User: The target is a bacterial DUF1697 domain-containing protein, or possibly one domain of it.

Target sequence: MLIFNRKDLLTAIESNPFPKAVSDPKTLHFFFLAEPASDPDMEALDNAKTSTEKYKLTDRVFYLHAPDGIARSKVAANAEKHLGVVTTARNYRTVDKVLSMVAAT

Starting nanobody: QVQLVESGGGLVQAGGSLRLSCAASGFTFRLRPMAWYRQAPGKEREWVAAISGIGDTTKYADSVKGRFTISRDNAKNTVYLQMNSLKPEDTAVYYCYVLGSKDYWGQGTQVTVSA

The predicted pose of the binder on its target:
Amino acid sequence: MLIFNRKDLLTAIESNPFPKAVSDPKTLHFFFLAEPASDPDMEALDNAKTSTEKYKLTDRVFYLHAPDGIARSKVAANAEKHLGVVTTARNYRTVDKVLSMVAAT
Amino acid sequence: QVQLVESGGGLVQAGGSLRLSCAASGFTFRLRPMAWYRQAPGKEREWVAAISGIGDTTKYADSVKGRFTISRDNAKNTVYLQMNSLKPEDTAVYYCYVLGSKDYWGQGTQVTVSA
Repeated sequence: MLIFNRKDLLTAIESNPFPKAVSDPKTLHFFFLAEPASDPDMEALDNAKTSTEKYKLTDRVFYLHAPDGIARSKVAANAEKHLGVVTTARNYRTVDKVLSMVAAT
Repeated sequence: QVQLVESGGGLVQAGGSLRLSCAASGFTFRLRPMAWYRQAPGKEREWVAAISGIGDTTKYADSVKGRFTISRDNAKNTVYLQMNSLKPEDTAVYYCYVLGSKDYWGQGTQVTVSA
């Protein structure tokens, strides 16, 4: 997705709370928020997560580390509902690819 | 802090080959996209090749496609540029670049291709 400016993309990458997960990029997902979540239901997110999943919410990105994959993640499936905002989800492989296109300019 | 050290430059005849290396150091920059740029005397710095942090995506400037190959060894945090079928037009200082909130450049390594 090329809708993010260079500064926002770099800030998202550099604020990633799960740096070790980048080596297994299918387990790391960035949910780019359309706008800051003003009243996120964090209790619902906590109830949805498994013991291996971790997440972090910032003003621009909801980060999800899902070591067992995203296909059956209740956090991932319900992120927009519980955050109350539209998101665009990308695994880290996609984020890395977009970032590499920025490096080519 | 991030440090980038290029090596492998030198003098080579047209048609020859060189392999450039860029060793990156710094605790937070593993698996970052990296690129090679070059600058000939009196010209603007131009992009040559880029590689994703994971290493599965590569891109090349049209002038080097088919002749140059970018690769990386993430265990060593090192990026390589294999340059084959070198031409006098490839003569330049080659710079390693790491994408970040700041631009991180190496010192450069000279490549000179004689006719």

Where is the site?

Expert: It lies on helices, spanning target residues R6 to P25 and Y92 to A104. Numbering is sequential along each chain, without an antibody scheme. Every structure and effect here is predicted, and none is measured.

User: Does R32V/D56G gain or lose affinity against the starting design?

Expert: It is predicted to lose affinity. The binder gives up two salt bridges, R32 to target E14 and D56 to target R93, and neither replacement holds a contact. A new hydrogen bond from binder S52 to target D96 apparently cannot compensate.

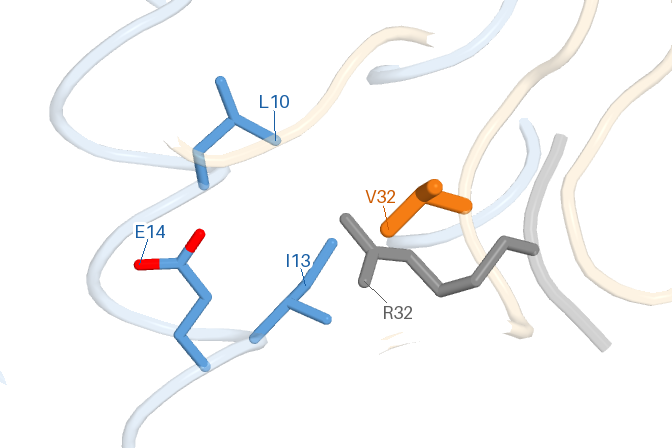
R32V near target L10, I13 and E14, with the old side chain gray, the new one orange and target residues blue. Here and below, any dashes link polar atoms that lie close in one sampled model; a bond that most other predictions lack is treated as absent in the text.

User: How does S52K/I54D affect the binder?

Expert: It probably underperforms the start by far, with no reliable placement on the target. Binder I54 normally rests against target P25, R93 and D96. Aspartate would trade that packing for a negative charge beside D96, though the long lysine could also interfere.

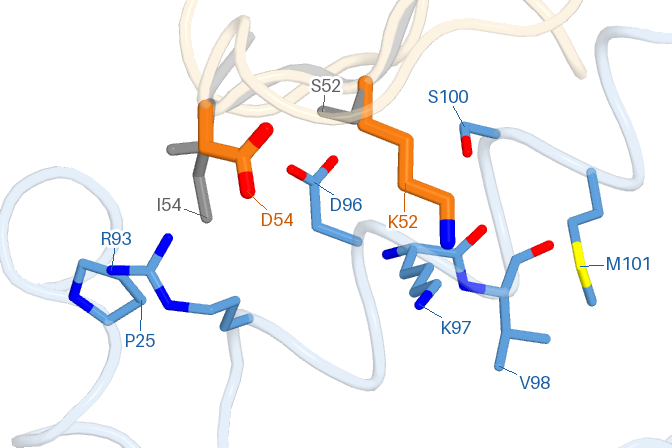
S52K/I54D laid onto the starting pose, near target P25, R93, D96, K97 and S100.

User: Should I expect L31P/A50R to change binding?

Expert: Yes, for the worse in the predictions. In CDR1, L31's packing against target V22 gives way to a glancing contact with target Y92. Binder R50 adds a hydrogen bond to the target's S100 backbone and contact with M101, while binder R30 reaches target I13 and E14. These gains leave the decline unexplained.

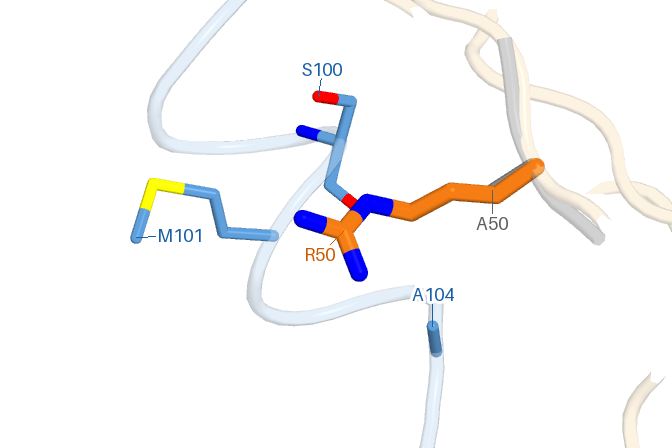
A50R beside target S100, M101 and A104.

User: True or false: I51Q/D56Y costs some binding.

Expert: True, a loss is predicted. Binder Y56 lies against target P25 and R93 but cannot form the salt bridge, and Q51 holds no contact. CDR1 gains some packing, while binder T57 leaves target K97. The missing charge pair may matter most.

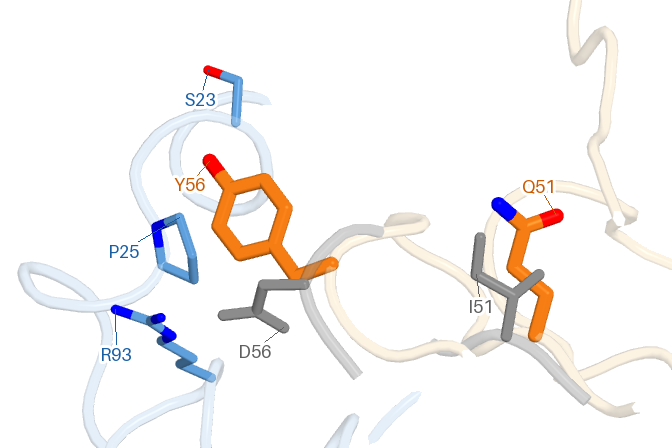
I51Q/D56Y with target S23, P25 and R93.

User: Does P33V/S52T disrupt association?

Expert: Yes, severely in the model, which finds no convincing complex. Binder P33 ordinarily sits against target L99 and S100, while S52 only grazes the helix. Proline's ring may both fit there and shape CDR1, but the pair cannot separate the mutations.

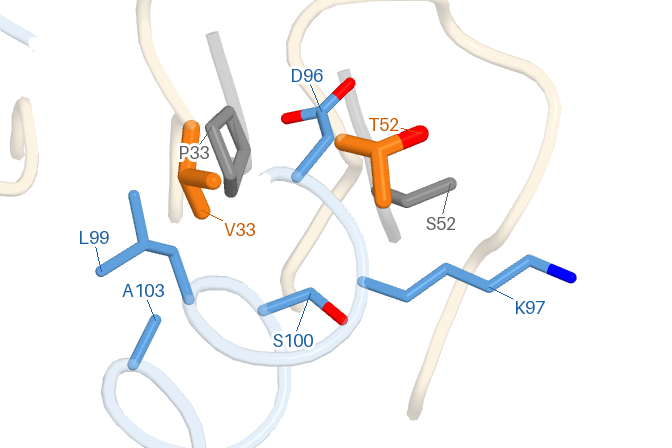
P33V/S52T near target D96, K97, L99, S100 and A103.

User: Does L31W/L99Q gain or lose affinity?

Expert: A large loss is predicted, with no trustworthy pose. The binder's L99, in CDR3, fills a mostly hydrophobic patch formed by target R6, L10, L99, V102 and A103. Polar glutamine probably suits it poorly, and tryptophan may crowd target V22.

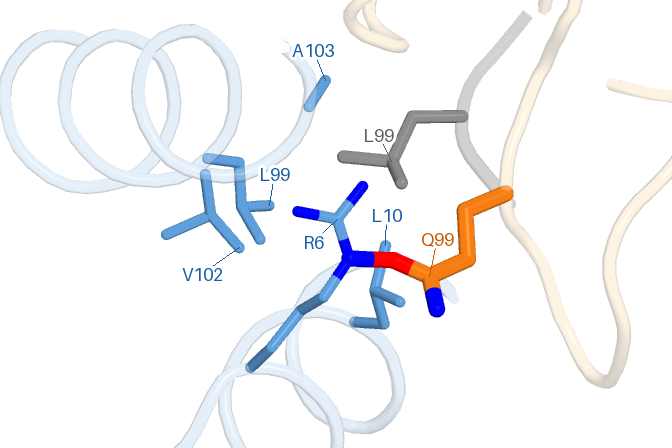
Binder L99Q among target R6, L10, L99, V102 and A103.

User: How does P33F/I54D compare?

Expert: It probably falls far below the start, as the model cannot settle on a binding mode. A bulky ring replaces the proline facing target L99 and S100, and aspartate again approaches target D96. Either could be responsible.

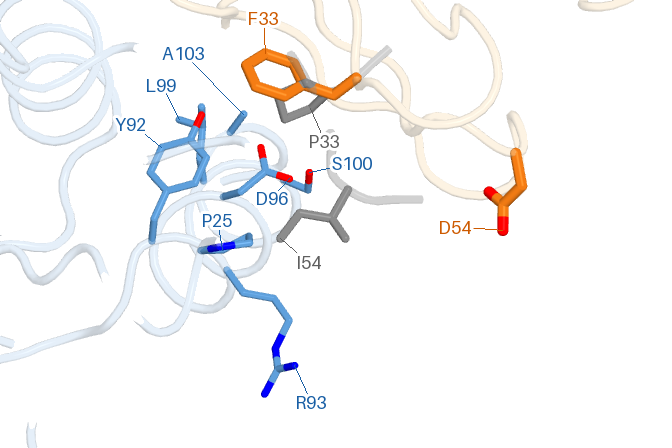
P33F/I54D near target P25, R93, D96, L99 and S100.

User: Would G53D/L99F leave binding intact?

Expert: No, predicted binding is much worse and the pose uncertain. Binder G53 normally hydrogen-bonds through its backbone to target D96, so aspartate could bring crowding and repulsion. Phenylalanine stays hydrophobic but may be too large for the patch around target V102.

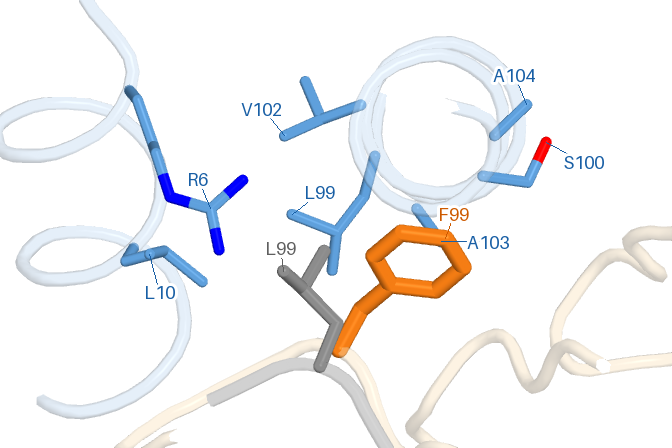
Binder L99F laid onto the starting pose, near target R6, L10, L99, V102 and A103.

User: True or false: I54A/G100D weakens binding.

Expert: True, greatly so in the prediction, which yields no dependable complex. Alanine would remove most of binder I54's packing against target P25, R93 and D96. Binder G100 only brushes target L10, but its flexibility may matter to CDR3.

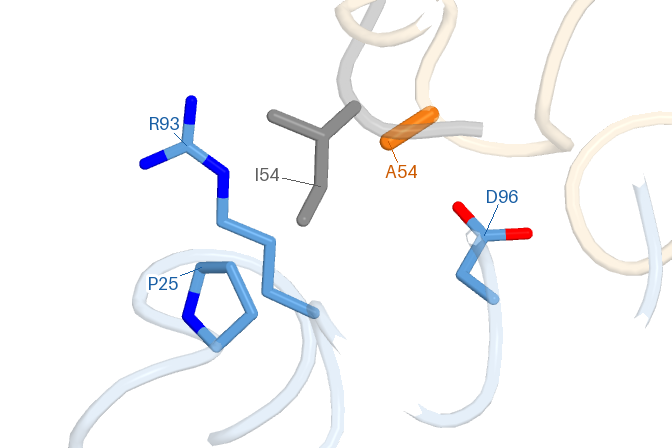
I54A beside target P25, R93 and D96.

User: Does S52F/I54L/K59G disrupt association?

Expert: Yes, the predicted setback is large, with no clear docking. Leucine is a conservative change, and binder K59 hardly reaches target M101. A phenyl ring crowding target D96 and S100 is a plausible cause, though unproven.

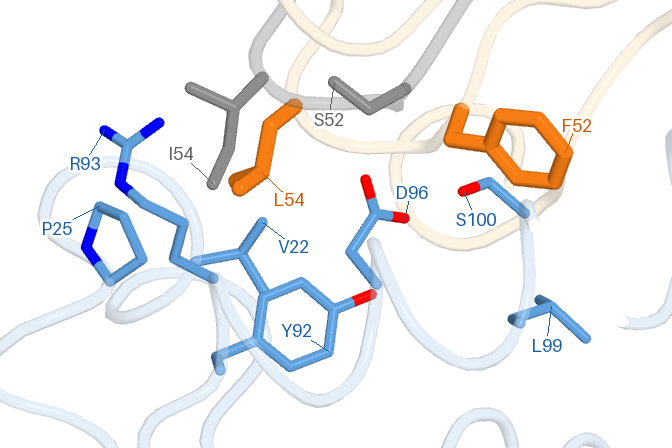
S52F/I54L near target P25, Y92, R93, D96 and S100.

User: Does R30Y/I54L gain or lose affinity?

Expert: It gains predicted affinity and becomes the current lead. Binder R30 has no stable contact, whereas Y30 lies against target V22. Binder L54 keeps isoleucine's contacts, including the backbone hydrogen bond to target D96, and adds target Y92. Binder L31 also meets target I13, and binder S52 hydrogen-bonds to D96. Broader hydrophobic coverage may explain the gain, and leucine alone seems unlikely to account for the previous variant's loss.

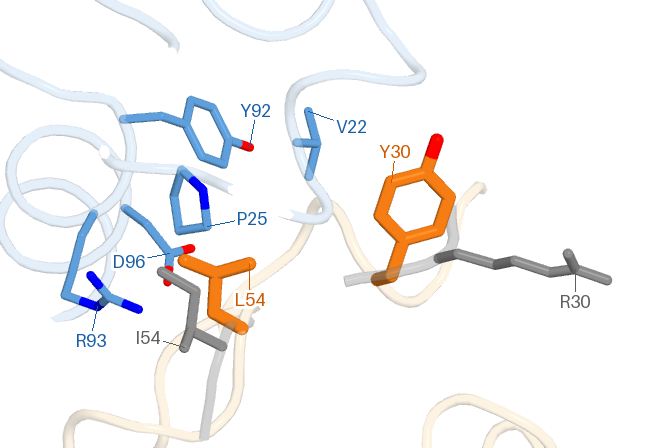
R30Y/I54L with target V22, P25, Y92, R93 and D96.

User: How does L54A/G100Y affect the current lead?

Expert: It probably does far worse, and no credible pose emerges. Alanine cannot span target P25, Y92, R93 and D96 as leucine does. Tyrosine may also disturb the hydrogen bond that the lead's G100 backbone makes to target R6.

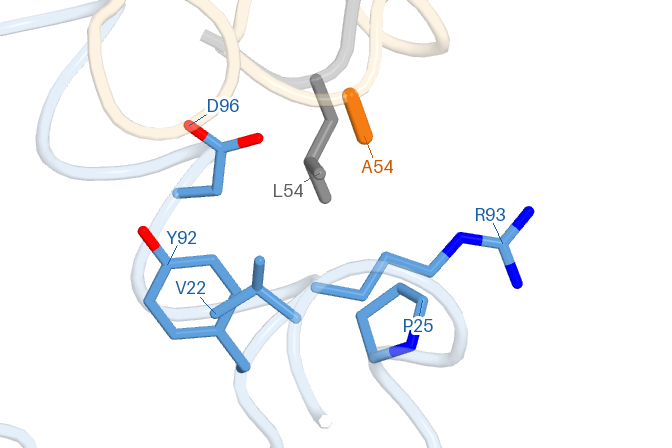
L54A near target V22, P25, Y92, R93 and D96.

User: Should I expect S52T/L99I to change binding?

Expert: Yes, for the better in the predictions, making this the current lead. Binder T52 gives up the hydrogen bond to target D96 but nestles against both D96 and K97. Binder I99 retains contact with target R6, L99, V102 and A103, while binder A50 slips off target A104. The branched side chains may fit more snugly, though neither earns sole credit. Threonine's acceptability here points to P33V in the earlier P33V/S52T loss.

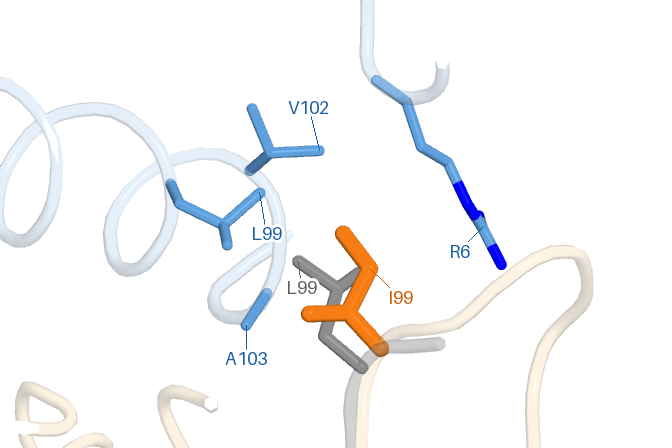
Binder L99I among target R6, L99, V102 and A103.

User: True or false: A50G/I51V/S101P costs some binding.

Expert: False; predicted binding improves, and it becomes the current lead. The contacts do not explain why. Binder G50 has no lasting contact, V51 still skims target S100, and P101 still skims target R6 and L10. Proline might stiffen CDR3.

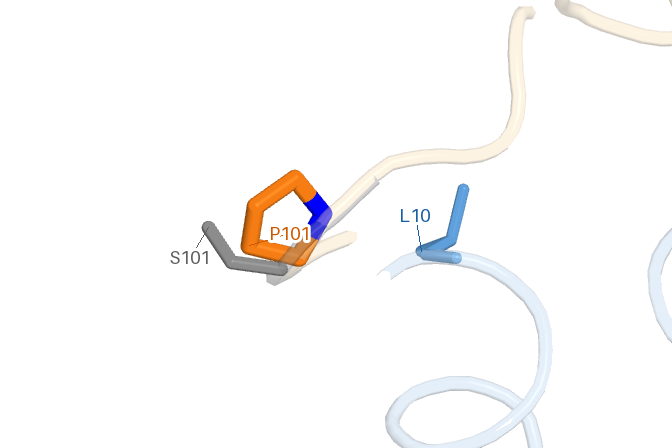
S101P near target L10.

User: Does Y30Q/D56Y/Y97Q disrupt association?

Expert: Yes, strongly in the model. The glutamines largely surrender the tyrosines' packing on target V22 and A103, and binder Y56 touches target R93 without a salt bridge. Framework Y37 also loses its hydrogen bond to the target's A103 backbone, and framework W47 leaves target A104, suggesting a broadly loosened interface.

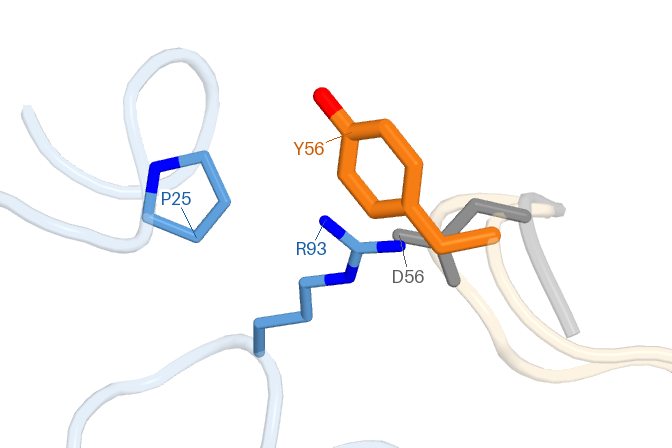
D56Y beside target P25 and R93.

User: Does K59Y/D103Q gain or lose affinity?

Expert: It loses predicted affinity, so the current lead stands. Binder Y59 gains packing on target M101, but neutral Q103 cannot keep the salt bridge to target R6, and binder G100's hydrogen bond to R6 disappears too. Those losses probably outweigh the gain.

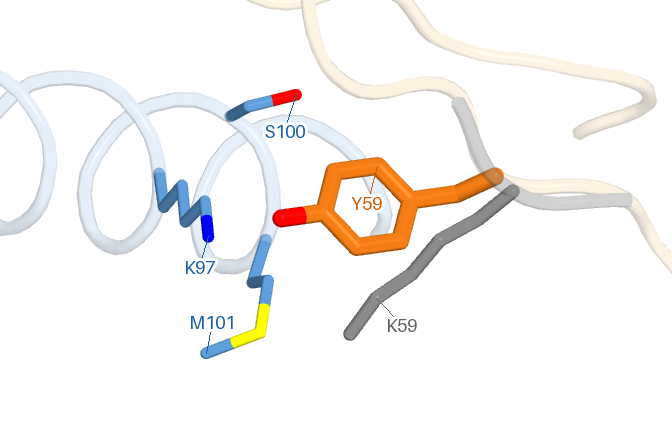
K59Y near target K97, S100 and M101.

User: Which design is best overall?

Expert: The one carrying R30Y/A50G/I51V/S52T/I54L/L99I/S101P, which is predicted to bind far better than the start, with a confidently modelled interface.

Final sequence: QVQLVESGGGLVQAGGSLRLSCAASGFTFYLRPMAWYRQAPGKEREWVAGVTGLGDTTKYADSVKGRFTISRDNAKNTVYLQMNSLKPEDTAVYYCYVIGPKDYWGQGTQVTVSA

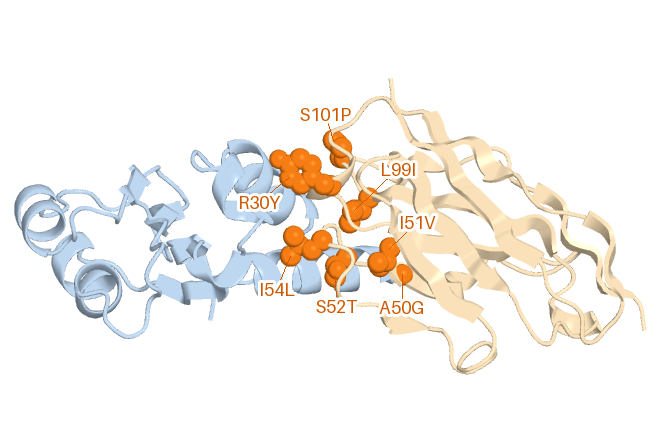
The final complex, with the target pale blue, the binder pale orange and side chains differing from the start as orange spheres.

User: What does this target want from a binder?

Expert: The predictions favor medium-sized aliphatic side chains at two binder positions: L54 against target P25, Y92, R93 and D96, and I99 against target R6, L99, V102 and A103. Around them, binder Y30 and L31 cover target V22 and I13, while Y37, W47 and Y97 hold target A103 and A104. They also favor three salt bridges, from binder R32, D56 and D103 to target E14, R93 and R6 respectively.

Where the binder approaches closely, compact residues fare best: P33, serine or threonine at 52, G53 and G100. Avoid bulk or charge there, alanine or aspartate at 54, polar or aromatic replacements at 99, and trading salt bridges for packing. Because every variant combines mutations, these preferences remain inferences.